User: The target is a DUF5659 domain-containing protein from an Ignavibacteriota bacterium.

Target sequence: MIQQKQFYENKDFYLSAFLMASGLDLVEHRRQGPISVFRFIKNNELINLVDQYYTDSGWVKPMRYSTYIRTLKSILHNALSESKSENYYVKQNQKGNLSRG

Starting nanobody, numbered sequentially along the chain: DVQLQASGGGSVQAGGSLRLSCVASQNLSSFKAVGWYRQVPGSQRERVALIIGGIIDYAGSVEGRFTISRDNAKNSIYLQMNNLKPEDSAVYYCRAGRRSVYWGQGTQVTVSS

Co-folded model of the target and the binder:
């Protein structure tokens, strides 16, 4: 069980913002050429949220979604200015320390 | 609207195998979420196997025994069910979603001891 975490990787910026706004942590962002890849821990909660997103049945507080869109844009901007293959991790906090919604 | 036609159910003894098929009336390649659910009378439908965003996920009770696949050229979703158990008995529904969710009519699977 330990050290055998499964990951979900995707290239969908707005899905990733939705996942973060729904309370999931972005584990890693990396560049694959001109494309960004976003990594999350794969579990039942993630699968349910991804399913909700793609079937237009999910919801999230508007300001939380806007906040995480801006957070991801900042991550992408910083990754482009580094000029190398980068792993970028968003510092994680307990719920309530950072605006996530 | 998209219509989904499920087939391949039937009766089988425990340990047996069945292959379910689901044919869509429209191009499946635009659907990011496709899968199989099952329902026993009196219970809610439960997710069995899902292809979503290019990733495959199985319910823990079927992992290692069931395999989902899709063939976009044939507009079809499949569920290969091996080593069937009596608790797998249910009506199996295929599902496809993008902005709306579409369900097949269901196909009965009955597994006897």
């Amino acid at each position: 069980m330990i050290q055998q975490k499964q990951f979900y990787e995707n290239k969908d910026f707005y899905l990733s913002a939705f996942l973060m706004a729904s309370g999931l942590d972005l584990v890693e962002h990396r560049r694959q050429g001109p494309i960004s890849v976003f990594r999350f821990i794969k579990n039942n909660e993630l699968i349910n949220l991804v399913d909700q997103y793609y079937t237009d049945s999910g919801w999230v507080k508007p300001m939380r979604y806007s906040t995480y869109i801006r957070t991801l844009k900042s991550i992408l901007h910083n990754a482009l200015s580094e000029s190398k293959s980068e792993n970028y991790y968003v510092k994680q906090n307990q719920k309530g320390n950072l605006s996530r919604g | 609207d998209v219509q989904l036609q499920a087939s391949g159910g039937g009766s089988v003894q425990a340990g047996g195998s069945l292959r379910l098929s689901c044919v869509a009336s429209q191009n499946l390649s635009s659907f990011k979420a496709v899968g199989w659910y099952r329902q026993v009378p009196g219970s809610q439908r439960e997710r069995v196997a899902l292809i979503i965003g290019g990733i495959i996920d199985y319910a823990g009770s079927v992992e290692g025994r069931f395999t989902i696949s899709r063939d976009n050229a044939k507009n079809s979703i499949y569920l290969q069910m091996n080593n069937l158990k009596p608790e797998d008995s249910a009506v199996y529904y295929c599902r496809a979603g993008r902005r709306s969710v579409y369900w097949g009519q269901g196909t009965q699977v009955t597994v006897s001891s």

All structures and binding effects discussed here are computed predictions, and none is a measurement.

Could Ile55Trp + Asp57Leu strengthen the nanobody's binding?

Model: No, it is predicted to weaken binding greatly. In the starting design's CDR2, Ile55 rests against target Tyr8, while Asp57 forms a salt bridge with target Lys42 and touches Ile47. The candidate has no reliable modelled pose. Leucine cannot pair with a positive charge and tryptophan adds bulk, so either could be responsible. The starting design remains the parent.

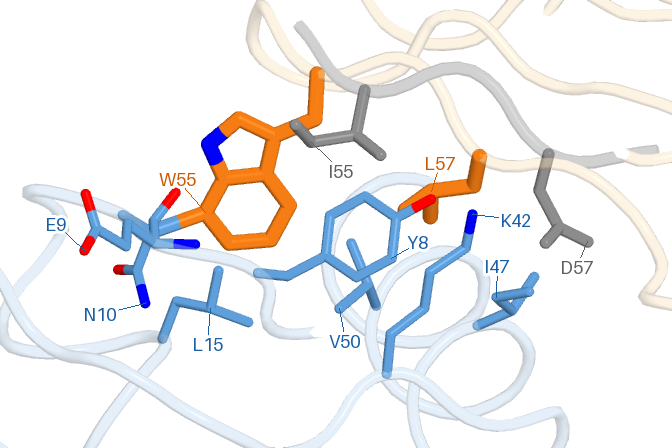
Ile55Trp + Asp57Leu near target Tyr8, Lys42 and Ile47, with old side chains in gray, new ones in orange and target residues in blue. In every panel, a dashed line is a polar contact in that particular model; the description keeps to bonds found in a majority of the models.

User: What happens to binding with Lys32Met + Arg99Leu?

Model: It probably deteriorates. Lys32 in CDR1 lies against target Tyr54, and Arg99 in CDR3 grazes target Tyr54, Thr55 and Asp56. Both mutations remove a positive charge, which might matter near an acidic residue, but the candidate's placement is too uncertain to tell. Neither is kept.

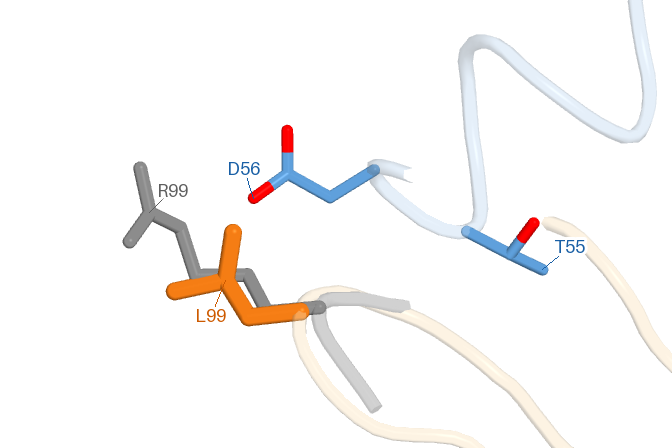
Arg99Leu with target Thr55 and Asp56.

User: Predict the consequence of Leu50Tyr + Arg98Pro for target engagement.

Model: Probably much weaker engagement, so both are dropped. Leu50 in CDR2 only brushes target Ile47 and Asp51, and Arg98 in CDR3 is similarly loose beside target Tyr54, Thr55 and Asp56. No dependable pose emerges. Tyrosine could crowd the interface, or proline could distort the loop.

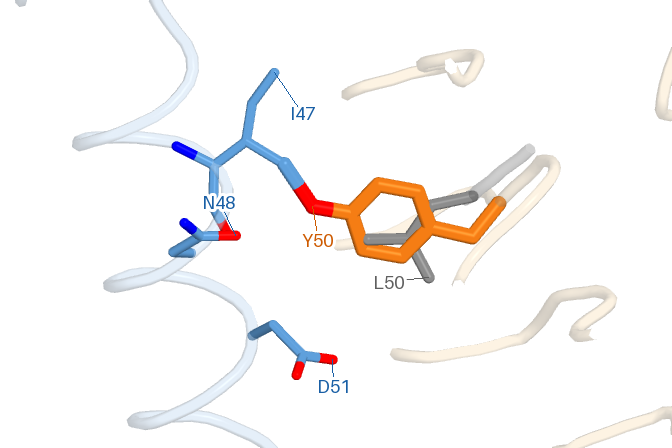
Leu50Tyr with target Ile47, Asn48 and Asp51.

User: Is Ala33Ile predicted to improve on the parent?

Model: Yes, it is a predicted improvement, and it becomes the parent. Ala33 in CDR1 hardly reaches target Asp51 and Thr55, whereas isoleucine sits against Asp51 and Tyr54. The larger, branched side chain seems to fill spare room along this target helix, enough to outweigh binder Ile52 losing its contact with Tyr54.

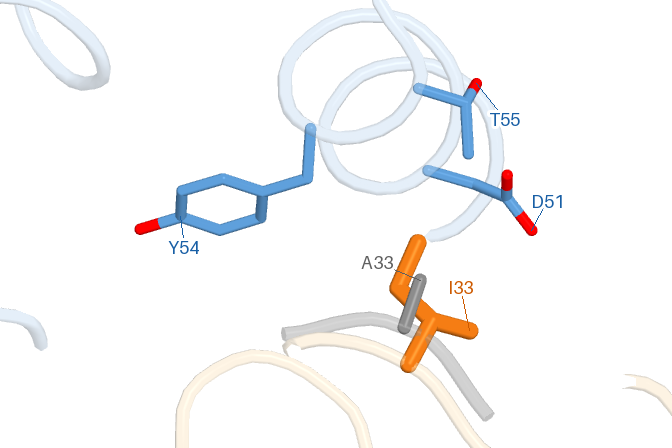
Ala33Ile with target Asp51, Tyr54 and Thr55.

User: Could Gly53Asp + Ile55Leu boost binding?

Model: No, binding is expected to stay level. Gly53 in CDR2 skims target Tyr8, and aspartate there makes no lasting contact. Leu55 lies against target Tyr8 and Lys42 just as Ile55 does, as one might expect of two hydrophobic side chains of equal size. The parent stands.

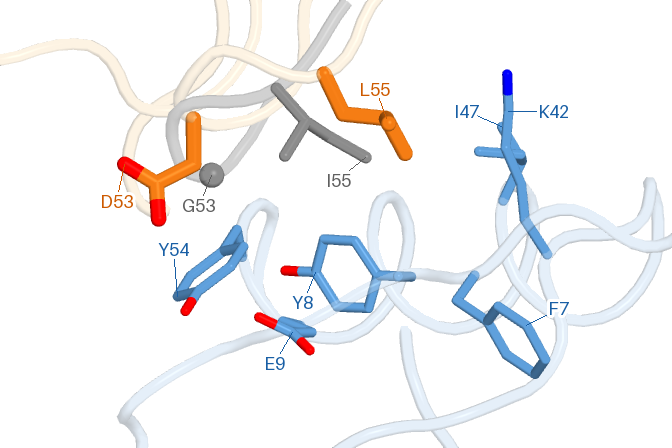
Gly53Asp + Ile55Leu with target Phe7, Tyr8, Lys42 and Tyr54.

User: What happens to binding when the nanobody carries Asp57Met?

Model: It probably deteriorates sharply, and the mutation is discarded. Asp57 nestles against target Lys42 and Ile47 and pairs with the lysine's charge. With methionine, the nanobody has no trustworthy pose. Since nothing else is mutated, this suggests that the salt bridge is an anchor that a flexible, neutral side chain cannot replace.

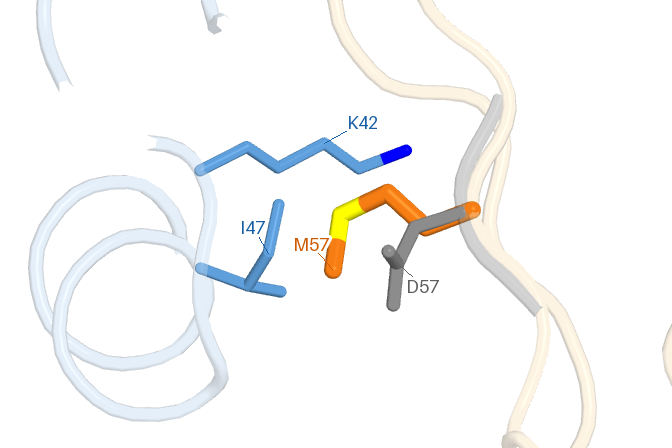
Asp57Met laid onto the parent's pose, with target Lys42 and Ile47.

User: What does Leu50Tyr alone do to engagement?

Model: It probably weakens it. Where binder Leu50 makes only glancing contact, tyrosine presses against target Ile47 and Asp51 and hydrogen-bonds to Asp51. Those added contacts do not explain the loss. Possibly the ring is too bulky here, or it intrudes on the salt bridge between Asp51 and binder Arg95. Leu50 stays.

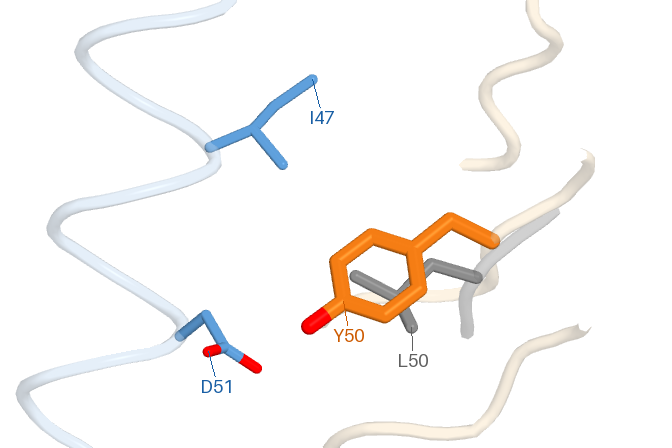
Leu50Tyr with target Ile47 and Asp51.

User: Is Ile33Thr expected to outdo the parent?

Model: No, the two are predicted to be roughly equal. Binder Ile33 touches target Asp51 and Tyr54. Threonine gives up Tyr54 but stays against Asp51 and adds a hydrogen bond to it. The polar gain appears to offset the lost packing, so either branched side chain suits this spot. The parent keeps Ile33.

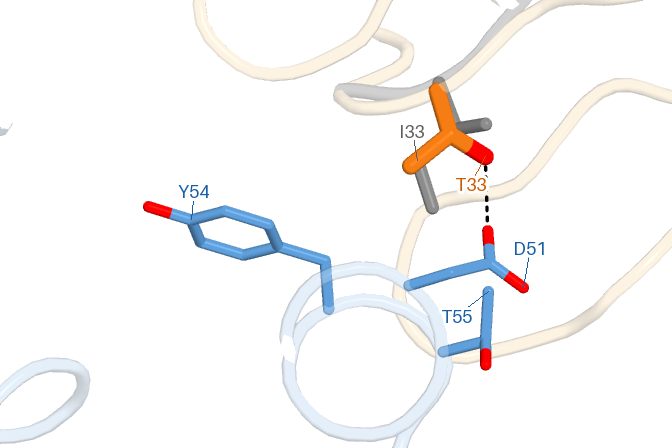
Ile33Thr with target Asp51, Tyr54 and Thr55.

User: Could Asp57Gly + Arg99Leu increase predicted affinity?

Model: No, it is predicted to reduce affinity severely. In the current parent, binder Asp57 forms a salt bridge with target Lys42, and binder Arg99 forms one with target Asp56. Neither replacement carries a charge, and the candidate finds no convincing pose. Given the methionine result, losing Asp57 may be enough, leaving Arg99's share unclear. Neither mutation goes forward.

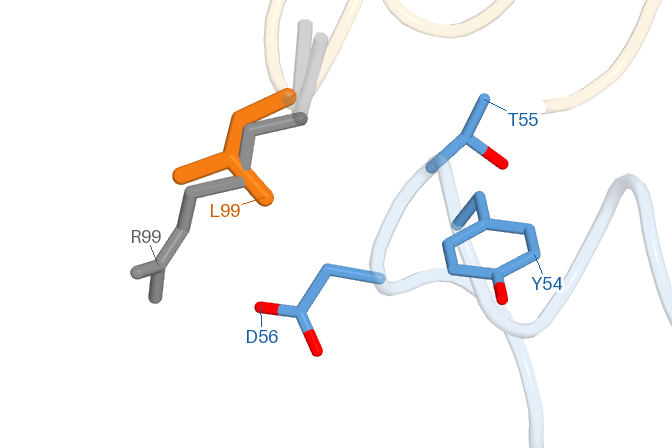
Arg99Leu with target Tyr54, Thr55 and Asp56.

User: How does binding respond to Ile55Trp + Gly97Ala?

Model: It probably improves, and this candidate is the new parent. Trp55 meets target Tyr8 and Lys42, as isoleucine does, but offers them a broad aromatic face. Ala97 in CDR3 just reaches target Thr55, where glycine has no steady contact, and it may also stiffen the loop. Meanwhile, binder Ile52 loses touch with target Asp51, and binder Ile56 loses a backbone hydrogen bond to Lys42.

Neither mutation can be credited separately. Still, Trp55 is tolerated here, which points to Asp57Leu as the likelier problem in the first candidate.

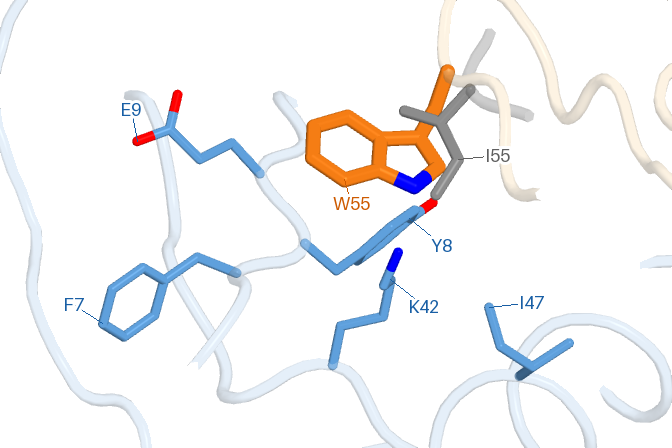
Ile55Trp with target Phe7, Tyr8 and Lys42.

User: Predict the effect of Gly53Asp alone on engagement.

Model: Probably stronger engagement, so it joins the parent. The contacts do not account for this: neither residue steadily touches the target, and binder Asp57 even loses its contact with target Ile47. An effect on the shape of CDR2 is possible. The same mutation gives no predicted gain alongside Leu55, so its value may depend on its neighbours.

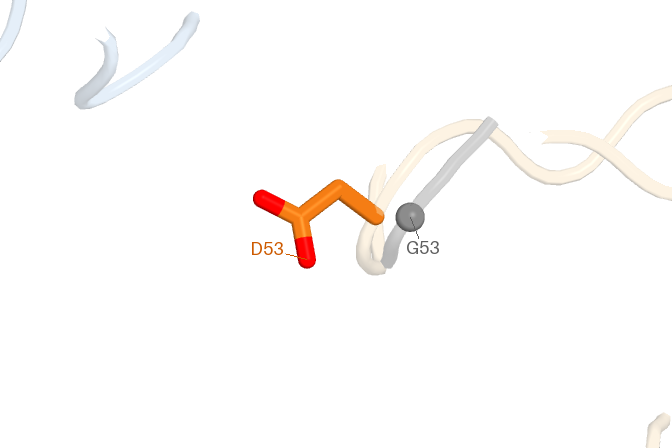
Gly53Asp, with no target residue close enough to be drawn.

User: Would Ser30Ile be a predicted step up?

Model: No, it comes out roughly equal, and the parent is unchanged. This CDR1 position makes no persistent target contact with either side chain. Elsewhere, binder Arg99 gains a backbone-to-backbone hydrogen bond with target Tyr54 and stops resting against Asp56, with no apparent net effect.

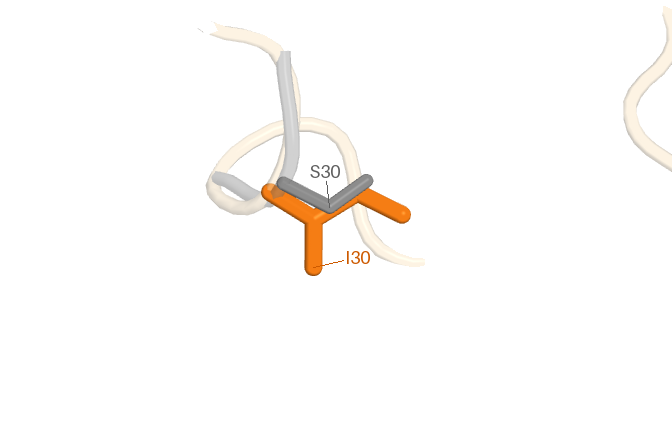
Ser30Ile, with no target residue near enough to be shown.

User: Could Arg95Lys + Val101Phe tighten binding?

Model: No, it is expected to weaken binding a great deal, and both are set aside. In CDR3, Arg95 forms a salt bridge with target Asp51, and Val101 sits against target Thr55. The candidate cannot be placed with confidence. Lysine keeps the charge but lacks arginine's reach and flat hydrogen-bonding group, while phenylalanine may not fit valine's space. Either could contribute.

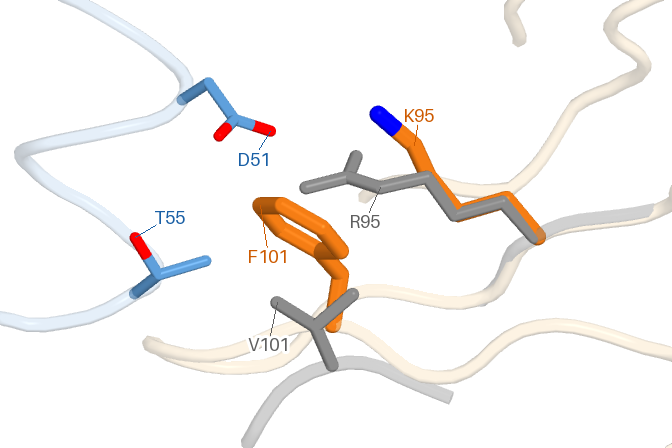
Arg95Lys + Val101Phe laid onto the parent's pose, with target Asp51 and Thr55.

User: What happens to binding with Arg95Trp?

Model: It probably falls steeply, so Arg95 stays. A bulky, neutral ring replaces the binder's charged partner for target Asp51, and no reliable pose results. This single mutation suggests that the salt bridge is another anchor, although crowding by tryptophan could add to the damage.

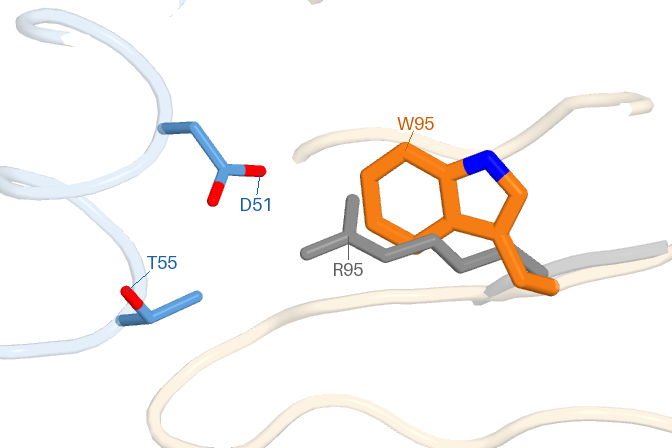
Arg95Trp laid onto the parent's pose, with target Asp51 and Thr55.

User: Predict how Lys32Ile + Arg95Tyr affects engagement.

Model: Probably far weaker engagement, and neither is kept. Ile32 preserves the contact that lysine makes with target Tyr54. Tyr95 still reaches target Asp51, but through a hydrogen bond instead of a salt bridge. Binder Asp57 regains target Ile47, while binder Trp55 loses target Lys42. The missing charge pair is a plausible cause, though Lys32Ile may share the blame.

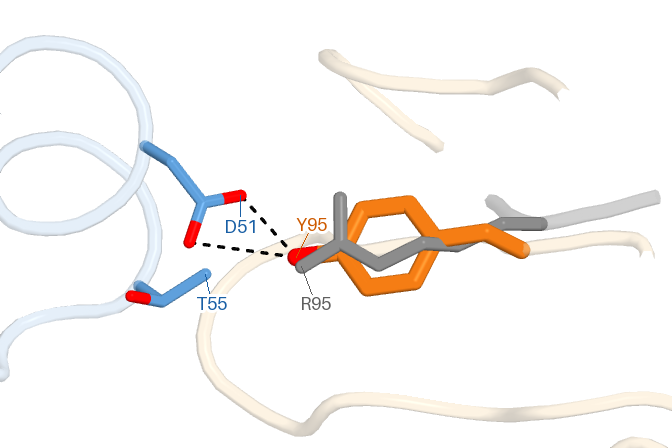
Arg95Tyr with target Asp51 and Thr55.

User: Is Asp57Ala predicted to be better than the parent?

Model: No, it is a large predicted step backward and is dropped. Alanine touches target Ile47 but forfeits both the packing and the salt bridge with Lys42. Binder Trp55 picks up target Phe7, and the backbone of binder Ile56 hydrogen-bonds to Lys42, yet these do not compensate. With a small side chain faring so poorly, lost charge is a better explanation than crowding.

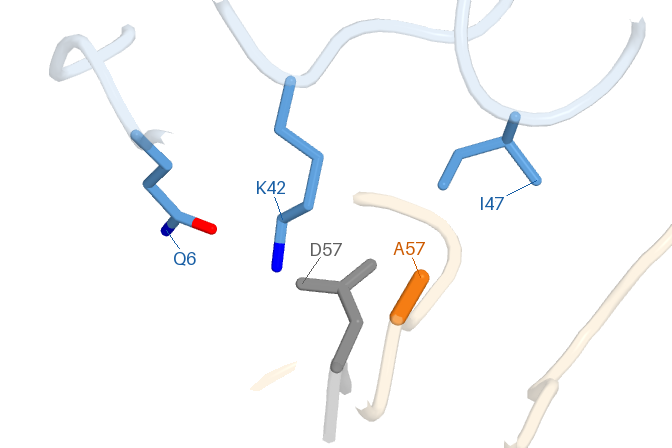
Asp57Ala with target Gln6, Lys42 and Ile47.

User: Could Lys32Tyr + Asp57Trp enhance binding?

Model: No, it is predicted to reduce binding greatly, so the parent stands. Tyr32 takes over lysine's contact with target Tyr54, and Trp57 covers target Lys42 and Ile47 without the salt bridge. Tyr32's own effect is unresolved, but the result fits the other replacements of Asp57: touching Lys42 seems no substitute for pairing with its charge.

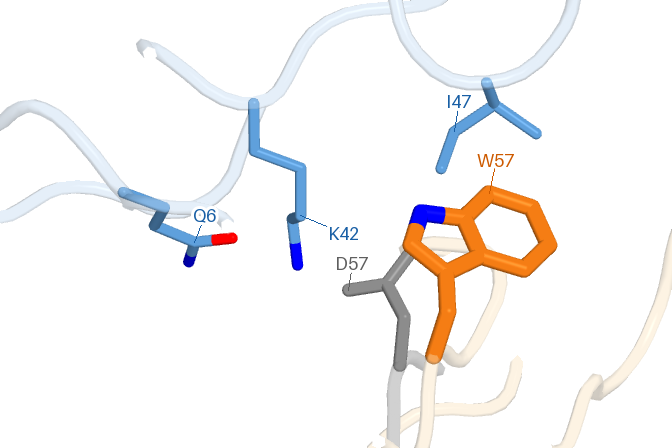
Asp57Trp with target Gln6, Lys42 and Ile47.

User: What happens to binding with Ser30Ile + Arg98Phe?

Model: It probably improves, and both mutations are carried forward. Binder Arg98 only grazes target Tyr54 and Thr55, whereas phenylalanine settles against the aromatic Tyr54. Ile30 still makes no steady contact and is neutral alone on this parent, so Phe98 is the likely source of the gain.

Binder Trp55 also gains target Phe7. Binder Arg99 gains a backbone-to-backbone hydrogen bond with Tyr54 while losing its packing and salt bridge with target Asp56, so that charge pair appears dispensable.

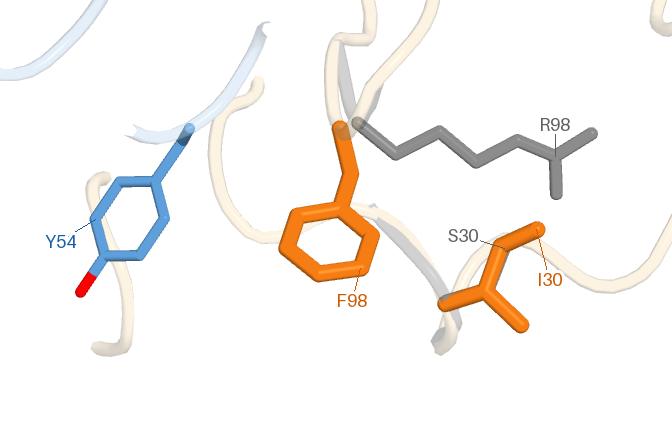
Ser30Ile + Arg98Phe with target Tyr54.

User: Which design is best overall?

Model: The last candidate, which carries Ser30Ile + Ala33Ile + Gly53Asp + Ile55Trp + Gly97Ala + Arg98Phe. It is predicted to bind far better than the starting nanobody, with a confidently modelled interface.

Final sequence: DVQLQASGGGSVQAGGSLRLSCVASQNLSIFKIVGWYRQVPGSQRERVALIIDGWIDYAGSVEGRFTISRDNAKNSIYLQMNNLKPEDSAVYYCRAAFRSVYWGQGTQVTVSS

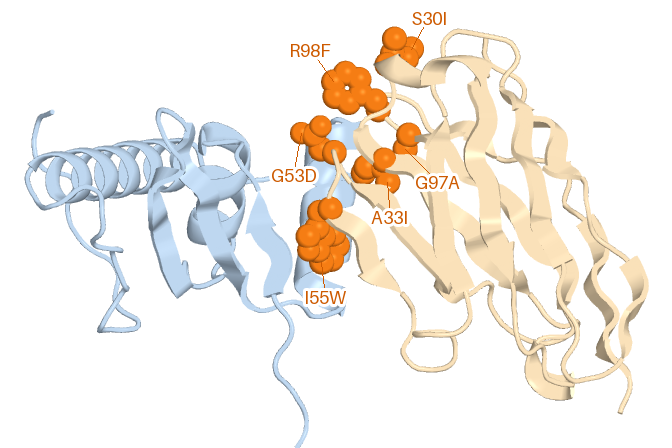
The whole final complex, with the target in pale blue, the binder in pale orange and side chains that differ from the start as orange spheres.

User: What does this target want from a binder?

Model: The predictions favor two salt bridges with close packing around them. Target Lys42 calls for an acidic partner, supplied by binder Asp57, and target Asp51 is best served by binder Arg95. Every candidate that replaces either one is predicted to bind far worse, even one that keeps the positive charge as lysine, though that candidate also mutates Val101.

On the target helix, Tyr54 favors hydrophobic and aromatic company, which it gets from binder Ile33, Ile52, Phe98 and the side chain of Lys32, while the backbone of binder Arg99 hydrogen-bonds to it. Threonine does about as well at position 33, apparently by bonding to Asp51. Binder Ile52 also meets target Val50, and binder Val101 meets Thr55. Framework Arg47 hydrogen-bonds to target Asn44 and lies against Ile47, though no candidate tests it.

The target strand accepts a hydrophobic side chain at binder position 55. In the final design, tryptophan there lies against Phe7, Tyr8 and nearby Lys42, and hydrogen-bonds to the backbone of Phe7. Binder Asp53 is also favored in this setting, for reasons the contacts do not reveal.

The predictions argue against neutral residues at binder positions 57 and 95, and against tyrosine at position 50 despite its extra contacts. They favor adding packing where the binder only just reaches the helix, as at positions 33 and 98, while leaving both salt bridges undisturbed.